Designing a nanobody against a Lokiarchaeota winged helix-turn-helix regulator

How does a binder cover a surface where greasy side chains lie among charges, amides and exposed backbone? Burying nonpolar atoms is generally favorable, but a polar group taken out of water needs a new partner. Our site, formed by helices and a connecting loop, poses this problem on a winged helix-turn-helix transcriptional regulator from a Candidatus Lokiarchaeota archaeon.

The target sequence: MKPQDVEKNIQALNKVANRIINDIESEEEEDSTEDSDEETVDEIKRLIVNLLNGTEMSTPELRRYFKLSNTQIWKIMYDLENSHQIKRTDKKEGRAVVWTAN

The starting nanobody, of 116 residues: QVQLVESGGGLVRTGGSLRLSCAASGSTSDILYRKWYRQAPGLQREWIATILKDGTVHYASSVEGRFTGSRENEETVYLYLNNLEPEDTAVYYCEVFLLSTEQNYWGQGTQVTVSS

Predicted structure:
Amino acid sequence: MKPQDVEKNIQALNKVANRIINDIESEEEEDSTEDSDEETVDEIKRLIVNLLNGTEMSTPELRRYFKLSNTQIWKIMYDLENSHQIKRTDKKEGRAVVWTAN
Amino acid sequence: QVQLVESGGGLVRTGGSLRLSCAASGSTSDILYRKWYRQAPGLQREWIATILKDGTVHYASSVEGRFTGSRENEETVYLYLNNLEPEDTAVYYCEVFLLSTEQNYWGQGTQVTVSS
């Protein structure tokens, strides 16, 4: 049995995380929800740190992949950088910062 | 949870090519990205590629231009290894992270051996 029948929730997952997973397949609109709760933001942070373990991605690419606003993605990246979970690389994508995990 | 099985490894000569496969089963709809790693004897595990759900692939500089990752479907990704050299000899692993379990899942690996 696949867990996706109960909409984005493998019955115990955070709504935003499941929605992010489902929305990546749709290539659709950005979610404009600005008031994600702190638990939801923490889950997105964990996804980003894990993704960046080994991988290098720019801020715009992360924003698009996770369907976040500019305000949301920069707050997340700033928090992760200040807590030393991510770092800037020497690469640039145009003028964009390229990140990887520490 | 998810199970991963790598396959397609083997013995090839320098300059040869292989296609590795990573097949996932279980909660495959939860997979946001799949990563390829390799580990040669006596060395640390090395990240080599990340394949995103939208088909975008990021590569380590050591393999860029020679290796190509692709997403075949929701269950299977590939890694095409071209222009192989002896230093590419390693066990190649596929990995995912699932937020629902907060765990990384790995396959048992597939051996690639490149002879001179």

None of these binders has been made or assayed, so all structures and outcomes are computed. Numbering is sequential along each chain and follows no antibody scheme. CDR1, CDR2 and CDR3 are the binder's variable loops. Each variant is built from the best design so far, initially the starting nanobody, and only improvements are carried forward.

1. With Thr28Asn in CDR1, predicted binding is weaker than for the starting design. Neither side chain touches the target steadily, yet the binder shifts, and its Tyr33 and His58 lose hydrogen bonds to the target backbone. Contacts at position 28 itself do not explain the result.

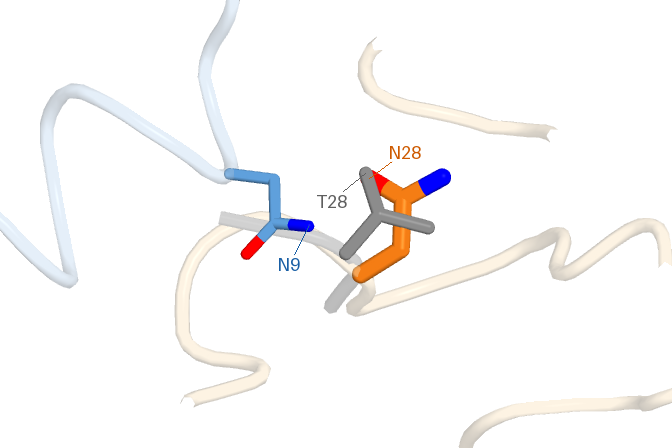
Thr28Asn and target Asn9, with the old binder overlaid on the new pose, the old side chain in gray, the new in orange and the target in blue. In every panel, a dashed line is a polar contact in that particular model; the text goes by what most predictions agree on, which may be fewer bonds.

2. In silico, Thr50Leu in CDR2 should lower affinity. Threonine rests against target Thr55 and hydrogen bonds to it, whereas leucine, in a shifted pose, meets target Leu51 and Met57. The new nonpolar contact apparently cannot replace a small polar partner for the target's loop.

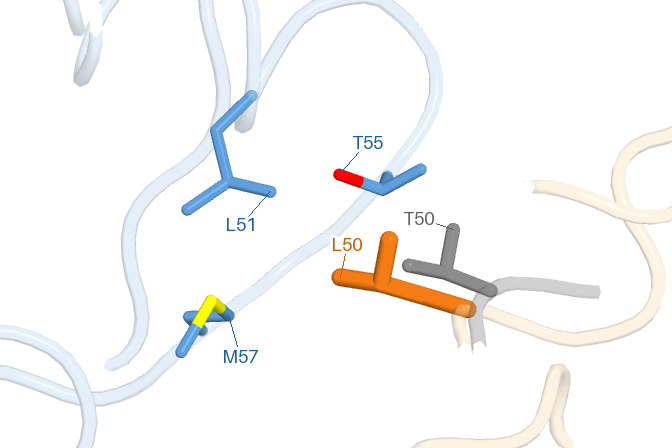
Thr50Leu with target Leu51, Thr55 and Met57.

3. Let's talk about Leu32Phe in CDR1 with Thr56Arg in CDR2. The pair is predicted to hurt binding. The pose moves, and phenylalanine adds target Leu13, Tyr65 and Phe66 to leucine's contact with target Leu47. Arginine, replacing a threonine with no lasting contact, brings positive charge near target Arg64. Repulsion may outweigh the added packing, but the two effects cannot be separated.

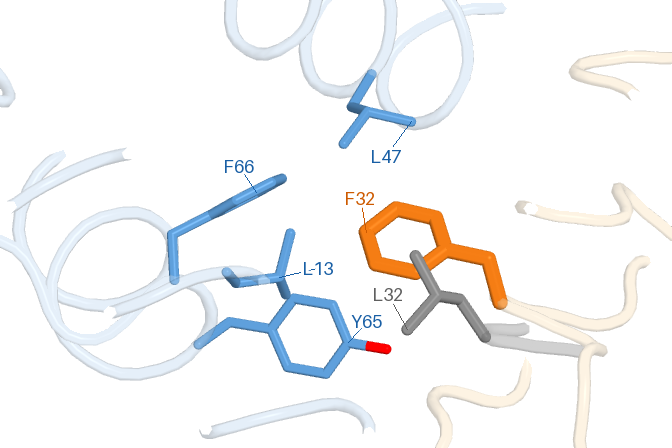
Leu32Phe with target Leu13, Leu47, Tyr65 and Phe66.

4. With Asp54Asn in CDR2, modelled binding is stronger than for the starting design. Aspartate only grazes target Tyr65, while asparagine settles against it, plausibly because a neutral amide is easier to withdraw from water than a carboxylate. Elsewhere, binder Leu52 gains contact with target Leu51, although binder Tyr33 loses its hydrogen bond to target Asn50. Asn54 is carried forward.

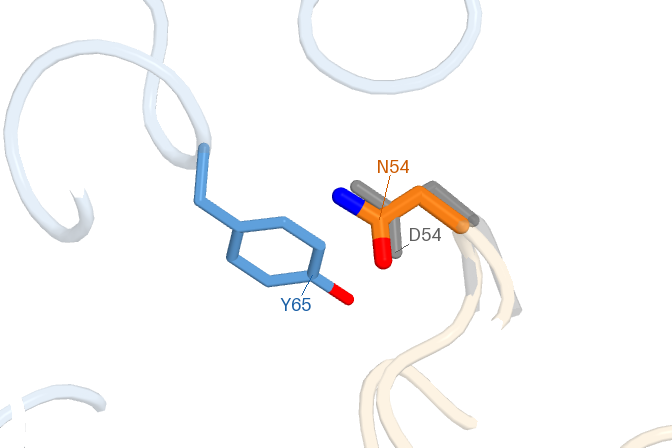
Asp54Asn with target Tyr65.

5. In silico, Phe97Tyr in CDR3 should leave affinity about where it is. Either ring lies against target Leu47 and Asn50, and the added hydroxyl finds no hydrogen bond partner on the target. Phe97 stays.

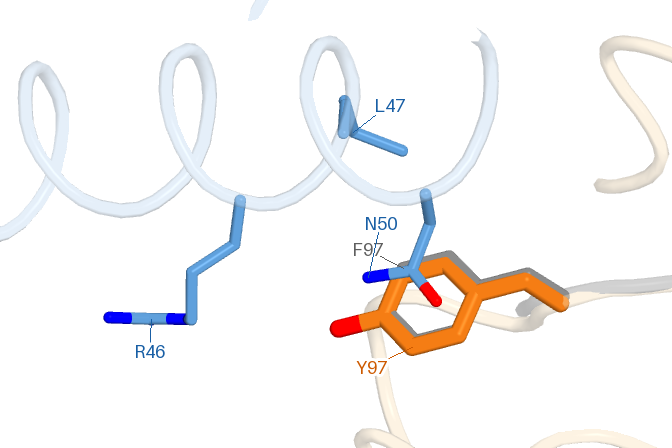
Phe97Tyr with target Arg46, Leu47 and Asn50.

6. Let's turn to Tyr33Arg in CDR1. It is expected to hurt binding. Tyrosine lies across target Leu47, Asn50 and Leu51 and hydrogen bonds to the backbone of both leucines. In a shifted pose, arginine bonds to target Asn50 and still touches Leu51, but loses Leu47. A flexible, charged chain seems poorly suited to this partly nonpolar patch.

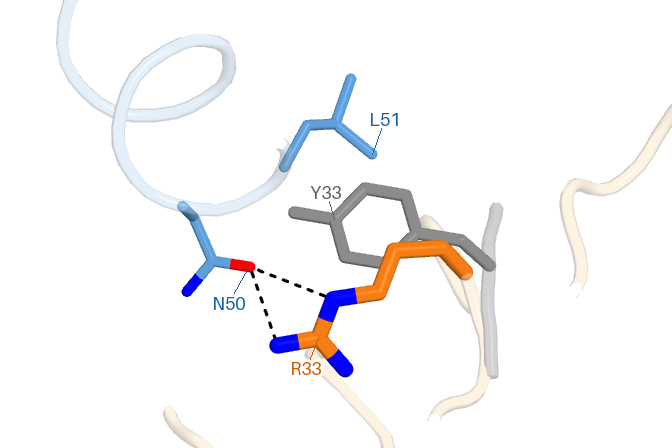
Tyr33Arg with target Asn50 and Leu51.

7. With Tyr33His in place, computed binding is weaker than for the best design so far. Histidine also hydrogen bonds to target Asn50 and touches Leu51, giving up Leu47 and the backbone bonds. Its smaller, more polar ring probably covers the patch less well.

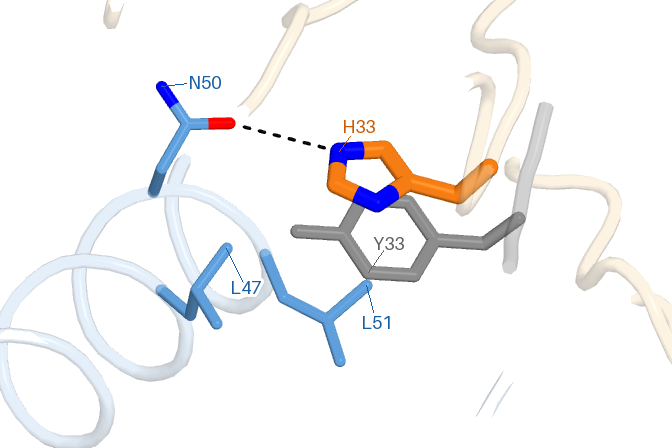
Tyr33His with target Leu47, Asn50 and Leu51.

8. In silico, Leu32Ala in CDR1 with Asn104Ala in CDR3 should lower affinity. Binder position 32 keeps its backbone hydrogen bond to target Tyr65 but no longer reaches target Ile21, Ile24 or Leu47. Position 104 loses a glancing contact with target Asn50. Lost nonpolar packing is a plausible cause, though neither change is tried alone.

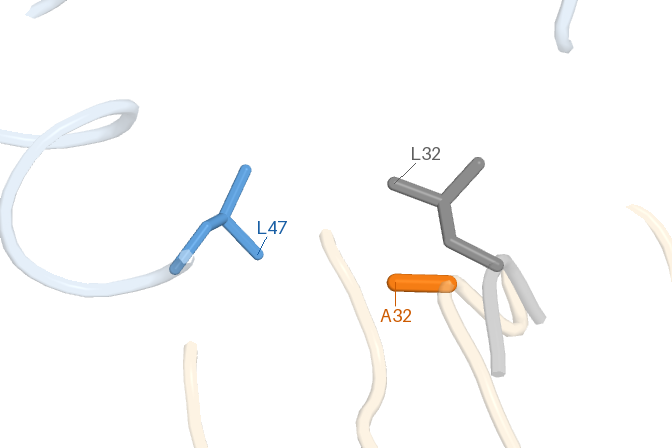
Leu32Ala with target Leu47.

9. Consider Tyr33Gln together with Asn104Asp. The pair is predicted to hurt binding severely. The variant cannot be placed reliably on the target, so its contacts are unknown. It removes a ring and adds a negative charge at positions that had both been beside target Asn50, and either change could contribute.

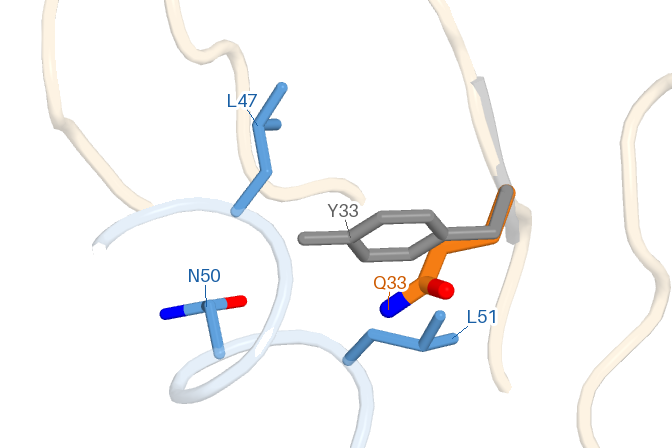
Tyr33Gln, overlaid on the earlier pose, with target Leu47, Asn50 and Leu51.

10. With Tyr33Phe in place, predicted binding is stronger than for the best design so far. The ring stays against target Asn50 and Leu51, although the Leu47 contact and the hydrogen bonds to the target backbone disappear. The pose adjusts, bringing binder Lys53 against target Asn9 and Ala12. Perhaps the hydroxyl's bonds do not repay the cost of burying it. Phe33 is kept alongside Asn54.

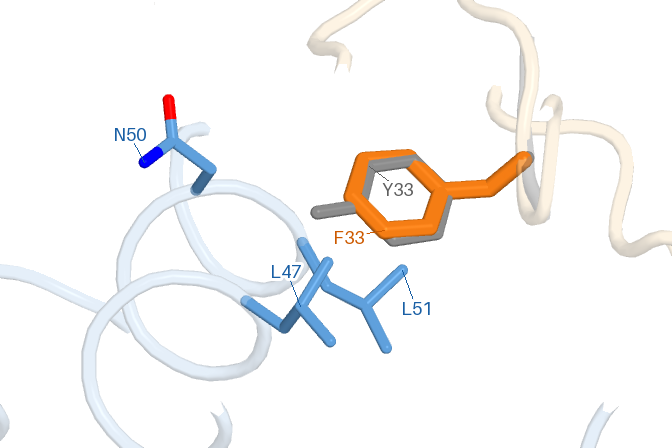
Tyr33Phe with target Leu47, Asn50 and Leu51.

11. In silico, Leu32Trp in CDR1 with Lys53Arg in CDR2 should raise affinity. Tryptophan retains the contact with target Leu47 and extends over target Tyr65 and Phe66. Arginine gives up lysine's contacts with target Asn9 and Ala12 to lie against Tyr65, and both positions keep their backbone hydrogen bonds to that tyrosine. Fuller coverage of the aromatic patch may explain the gain, which belongs to the pair. Both changes are carried forward.

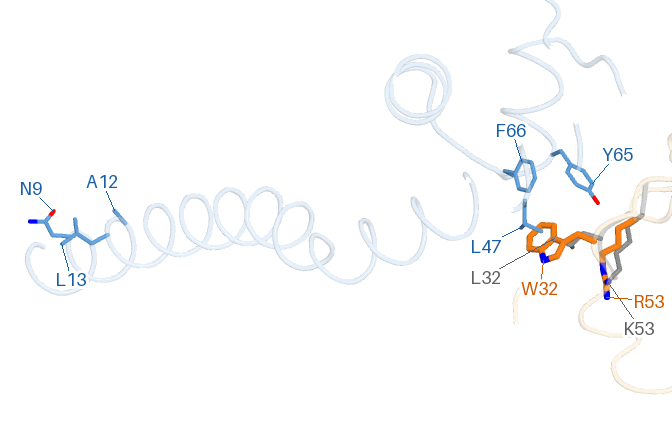
Leu32Trp and Lys53Arg with target Asn9, Ala12, Leu13, Leu47, Tyr65 and Phe66.

12. Let's talk about Leu52Phe in CDR2. It greatly weakens modelled binding. The ring keeps leucine's contacts with target Leu51 and Tyr65 and adds Met57. However, binder Thr50 loses its hold on target Thr55, and binder Arg53 loses its backbone bond to target Tyr65. The extra bulk seems to dislodge its neighbors.

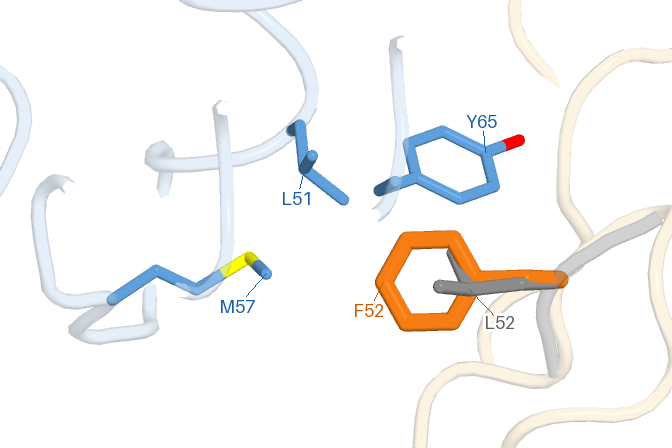
Leu52Phe with target Leu51, Met57 and Tyr65.

13. With Phe33Gln in place, binding is expected to be weaker than for the best design so far. Glutamine still touches target Leu51 but loses the ring's contact with Asn50. A flexible amide is probably a poor substitute for a flat, nonpolar face.

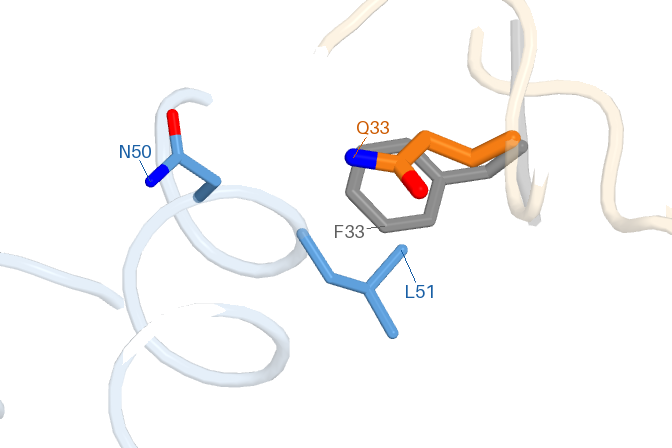
Phe33Gln with target Asn50 and Leu51.

14. In silico, Phe33Tyr should lower affinity sharply. Tyrosine keeps the ring contacts and adds hydrogen bonds to the side chain and backbone of target Asn50. But the pose shifts, binder Arg53 no longer lies against target Tyr65, and binder Glu102 approaches the like charge of target Glu43. The preference for phenylalanine is larger than in variant 10, suggesting that the hydroxyl's cost depends on the surrounding residues.

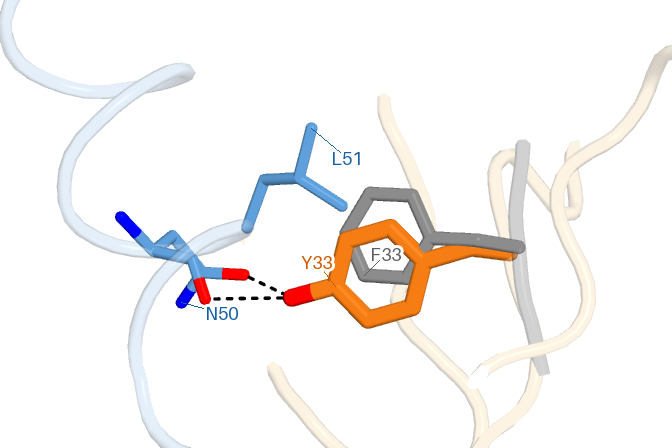
Phe33Tyr with target Asn50 and Leu51.

15. Let's turn to Thr28Val in CDR1. It leaves predicted binding about the same. Neither residue has a lasting contact with the target, and valine, unlike the earlier asparagine, preserves threonine's branched shape, which may be why it is tolerated. Thr28 stays.

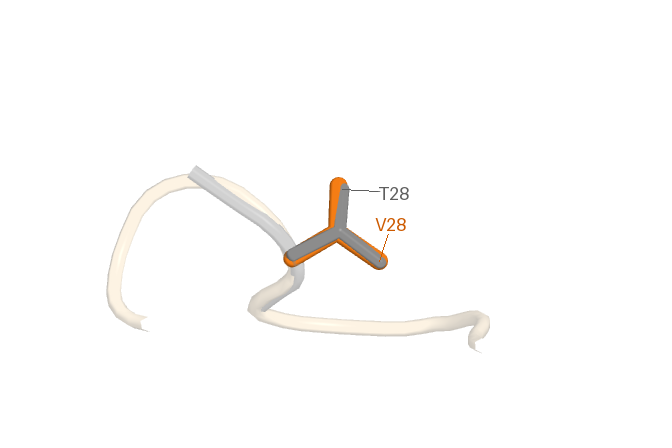
Thr28Val, with the old binder overlaid on the new pose.

16. With Phe33Pro in CDR1 and Leu99Ile in CDR3, computed binding is far weaker than for the best design so far. Beforehand, phenylalanine covers target Asn50 and Leu51, and leucine meets target Glu43 and Leu47. Afterward, no dependable arrangement of the complex emerges. Proline may distort its loop, but isoleucine's different branching could also matter.

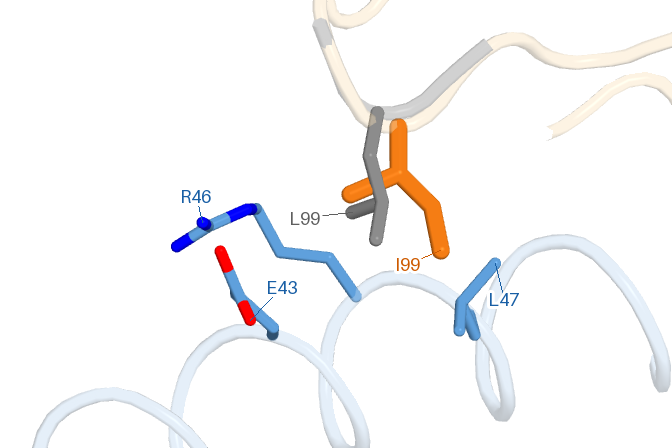
Leu99Ile, overlaid on the earlier pose, with target Glu43, Arg46 and Leu47.

17. In silico, Phe33Val with Arg53Tyr should lower affinity greatly. Valine reaches target Leu51 but no longer Asn50. The new tyrosine touches target Pro3, and arginine's packing and backbone bond with target Tyr65 are gone. Either loss, or both, could account for the drop.

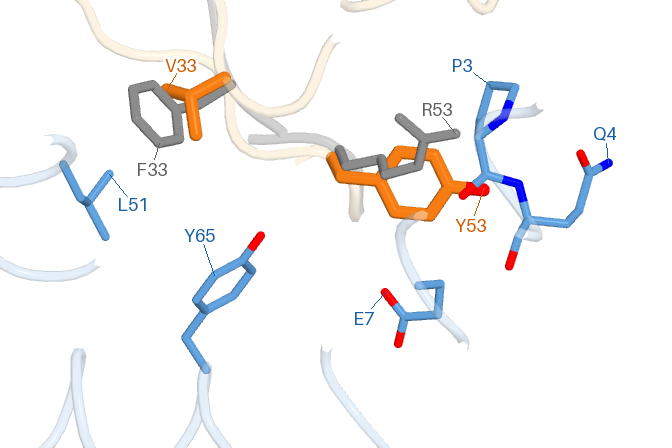
Phe33Val and Arg53Tyr with target Pro3, Gln4, Glu7, Leu51 and Tyr65.

18. Consider Leu52Val. It is predicted to hurt binding badly. The shorter side chain still touches target Tyr65 but loses Leu51. Binder Arg53 also loses its backbone bond to target Tyr65, and binder His58 its hydrogen bond to target Glu61. Together with variant 12, this suggests a space closely matched to leucine.

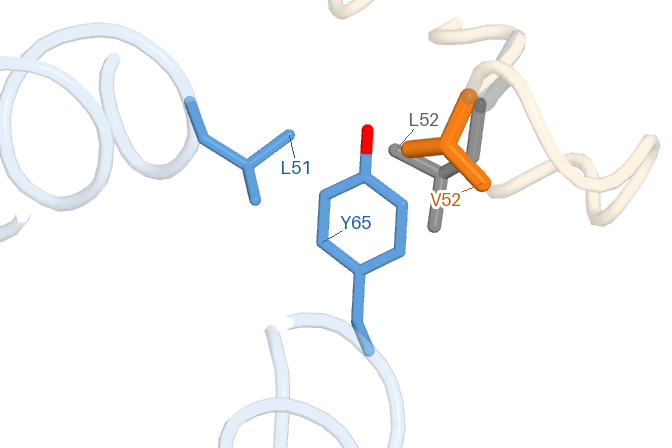
Leu52Val with target Leu51 and Tyr65.

19. With Glu102Val in CDR3, predicted binding is about the same as for the best design so far. Glutamate lies against target Arg46 and forms a salt bridge with it, while valine hardly reaches it. The bridge apparently adds little overall, perhaps because water competes for both charges. Glu102 stays.

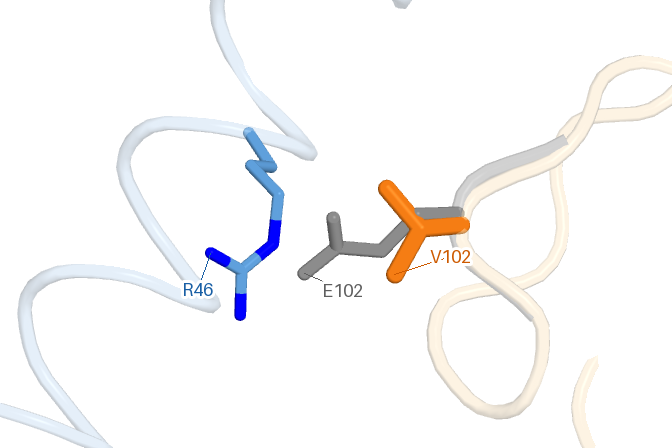
Glu102Val with target Arg46.

The best design overall is variant 11, which carries Leu32Trp, Tyr33Phe, Lys53Arg and Asp54Asn. It is predicted to bind far better than the starting nanobody, and its interface is modelled with confidence.

Its sequence: QVQLVESGGGLVRTGGSLRLSCAASGSTSDIWFRKWYRQAPGLQREWIATILRNGTVHYASSVEGRFTGSRENEETVYLYLNNLEPEDTAVYYCEVFLLSTEQNYWGQGTQVTVSS

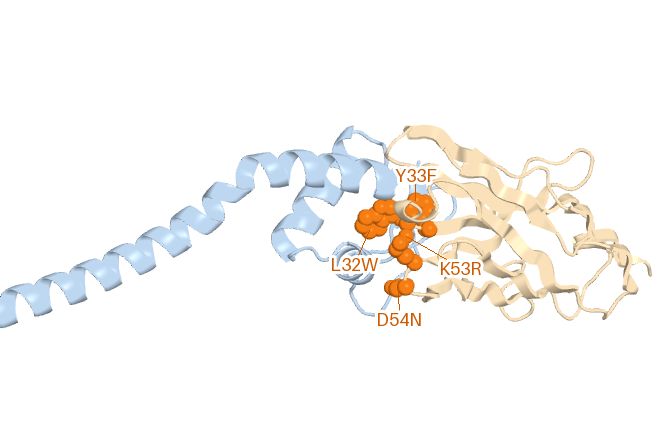
The final complex, with the target in pale blue, the binder in pale orange and the side chains that differ from the start as orange spheres.

What does this target want from a binder? The predictions favor close coverage of target Leu47, Asn50, Leu51, Tyr65 and Phe66. On the binder, single changes support phenylalanine at 33, leucine at 52 and neutral asparagine over aspartate at 54. Trp32 and Arg53, which gather around target Tyr65, are favored as a pair. Binder Phe97 and Leu99 complete the cover over target Leu47, and tyrosine serves about equally at 97.

Along the target's loop, the predictions favor small, polar threonine over leucine at binder position 50, opposite target Thr55. In the modelled complex, binder Lys35 also hydrogen bonds to the target backbone, while binder Trp47 and His58 rest against the loop, although no variant probes these residues.

The predictions argue against polar replacements or a ring hydroxyl at binder position 33, against the larger phenylalanine or smaller valine at 52, and against asparagine at 28. More tentatively, since the evidence comes from paired changes, they favor keeping bulk at binder positions 32 and 33 and keeping positive charge at 56 away from target Arg64.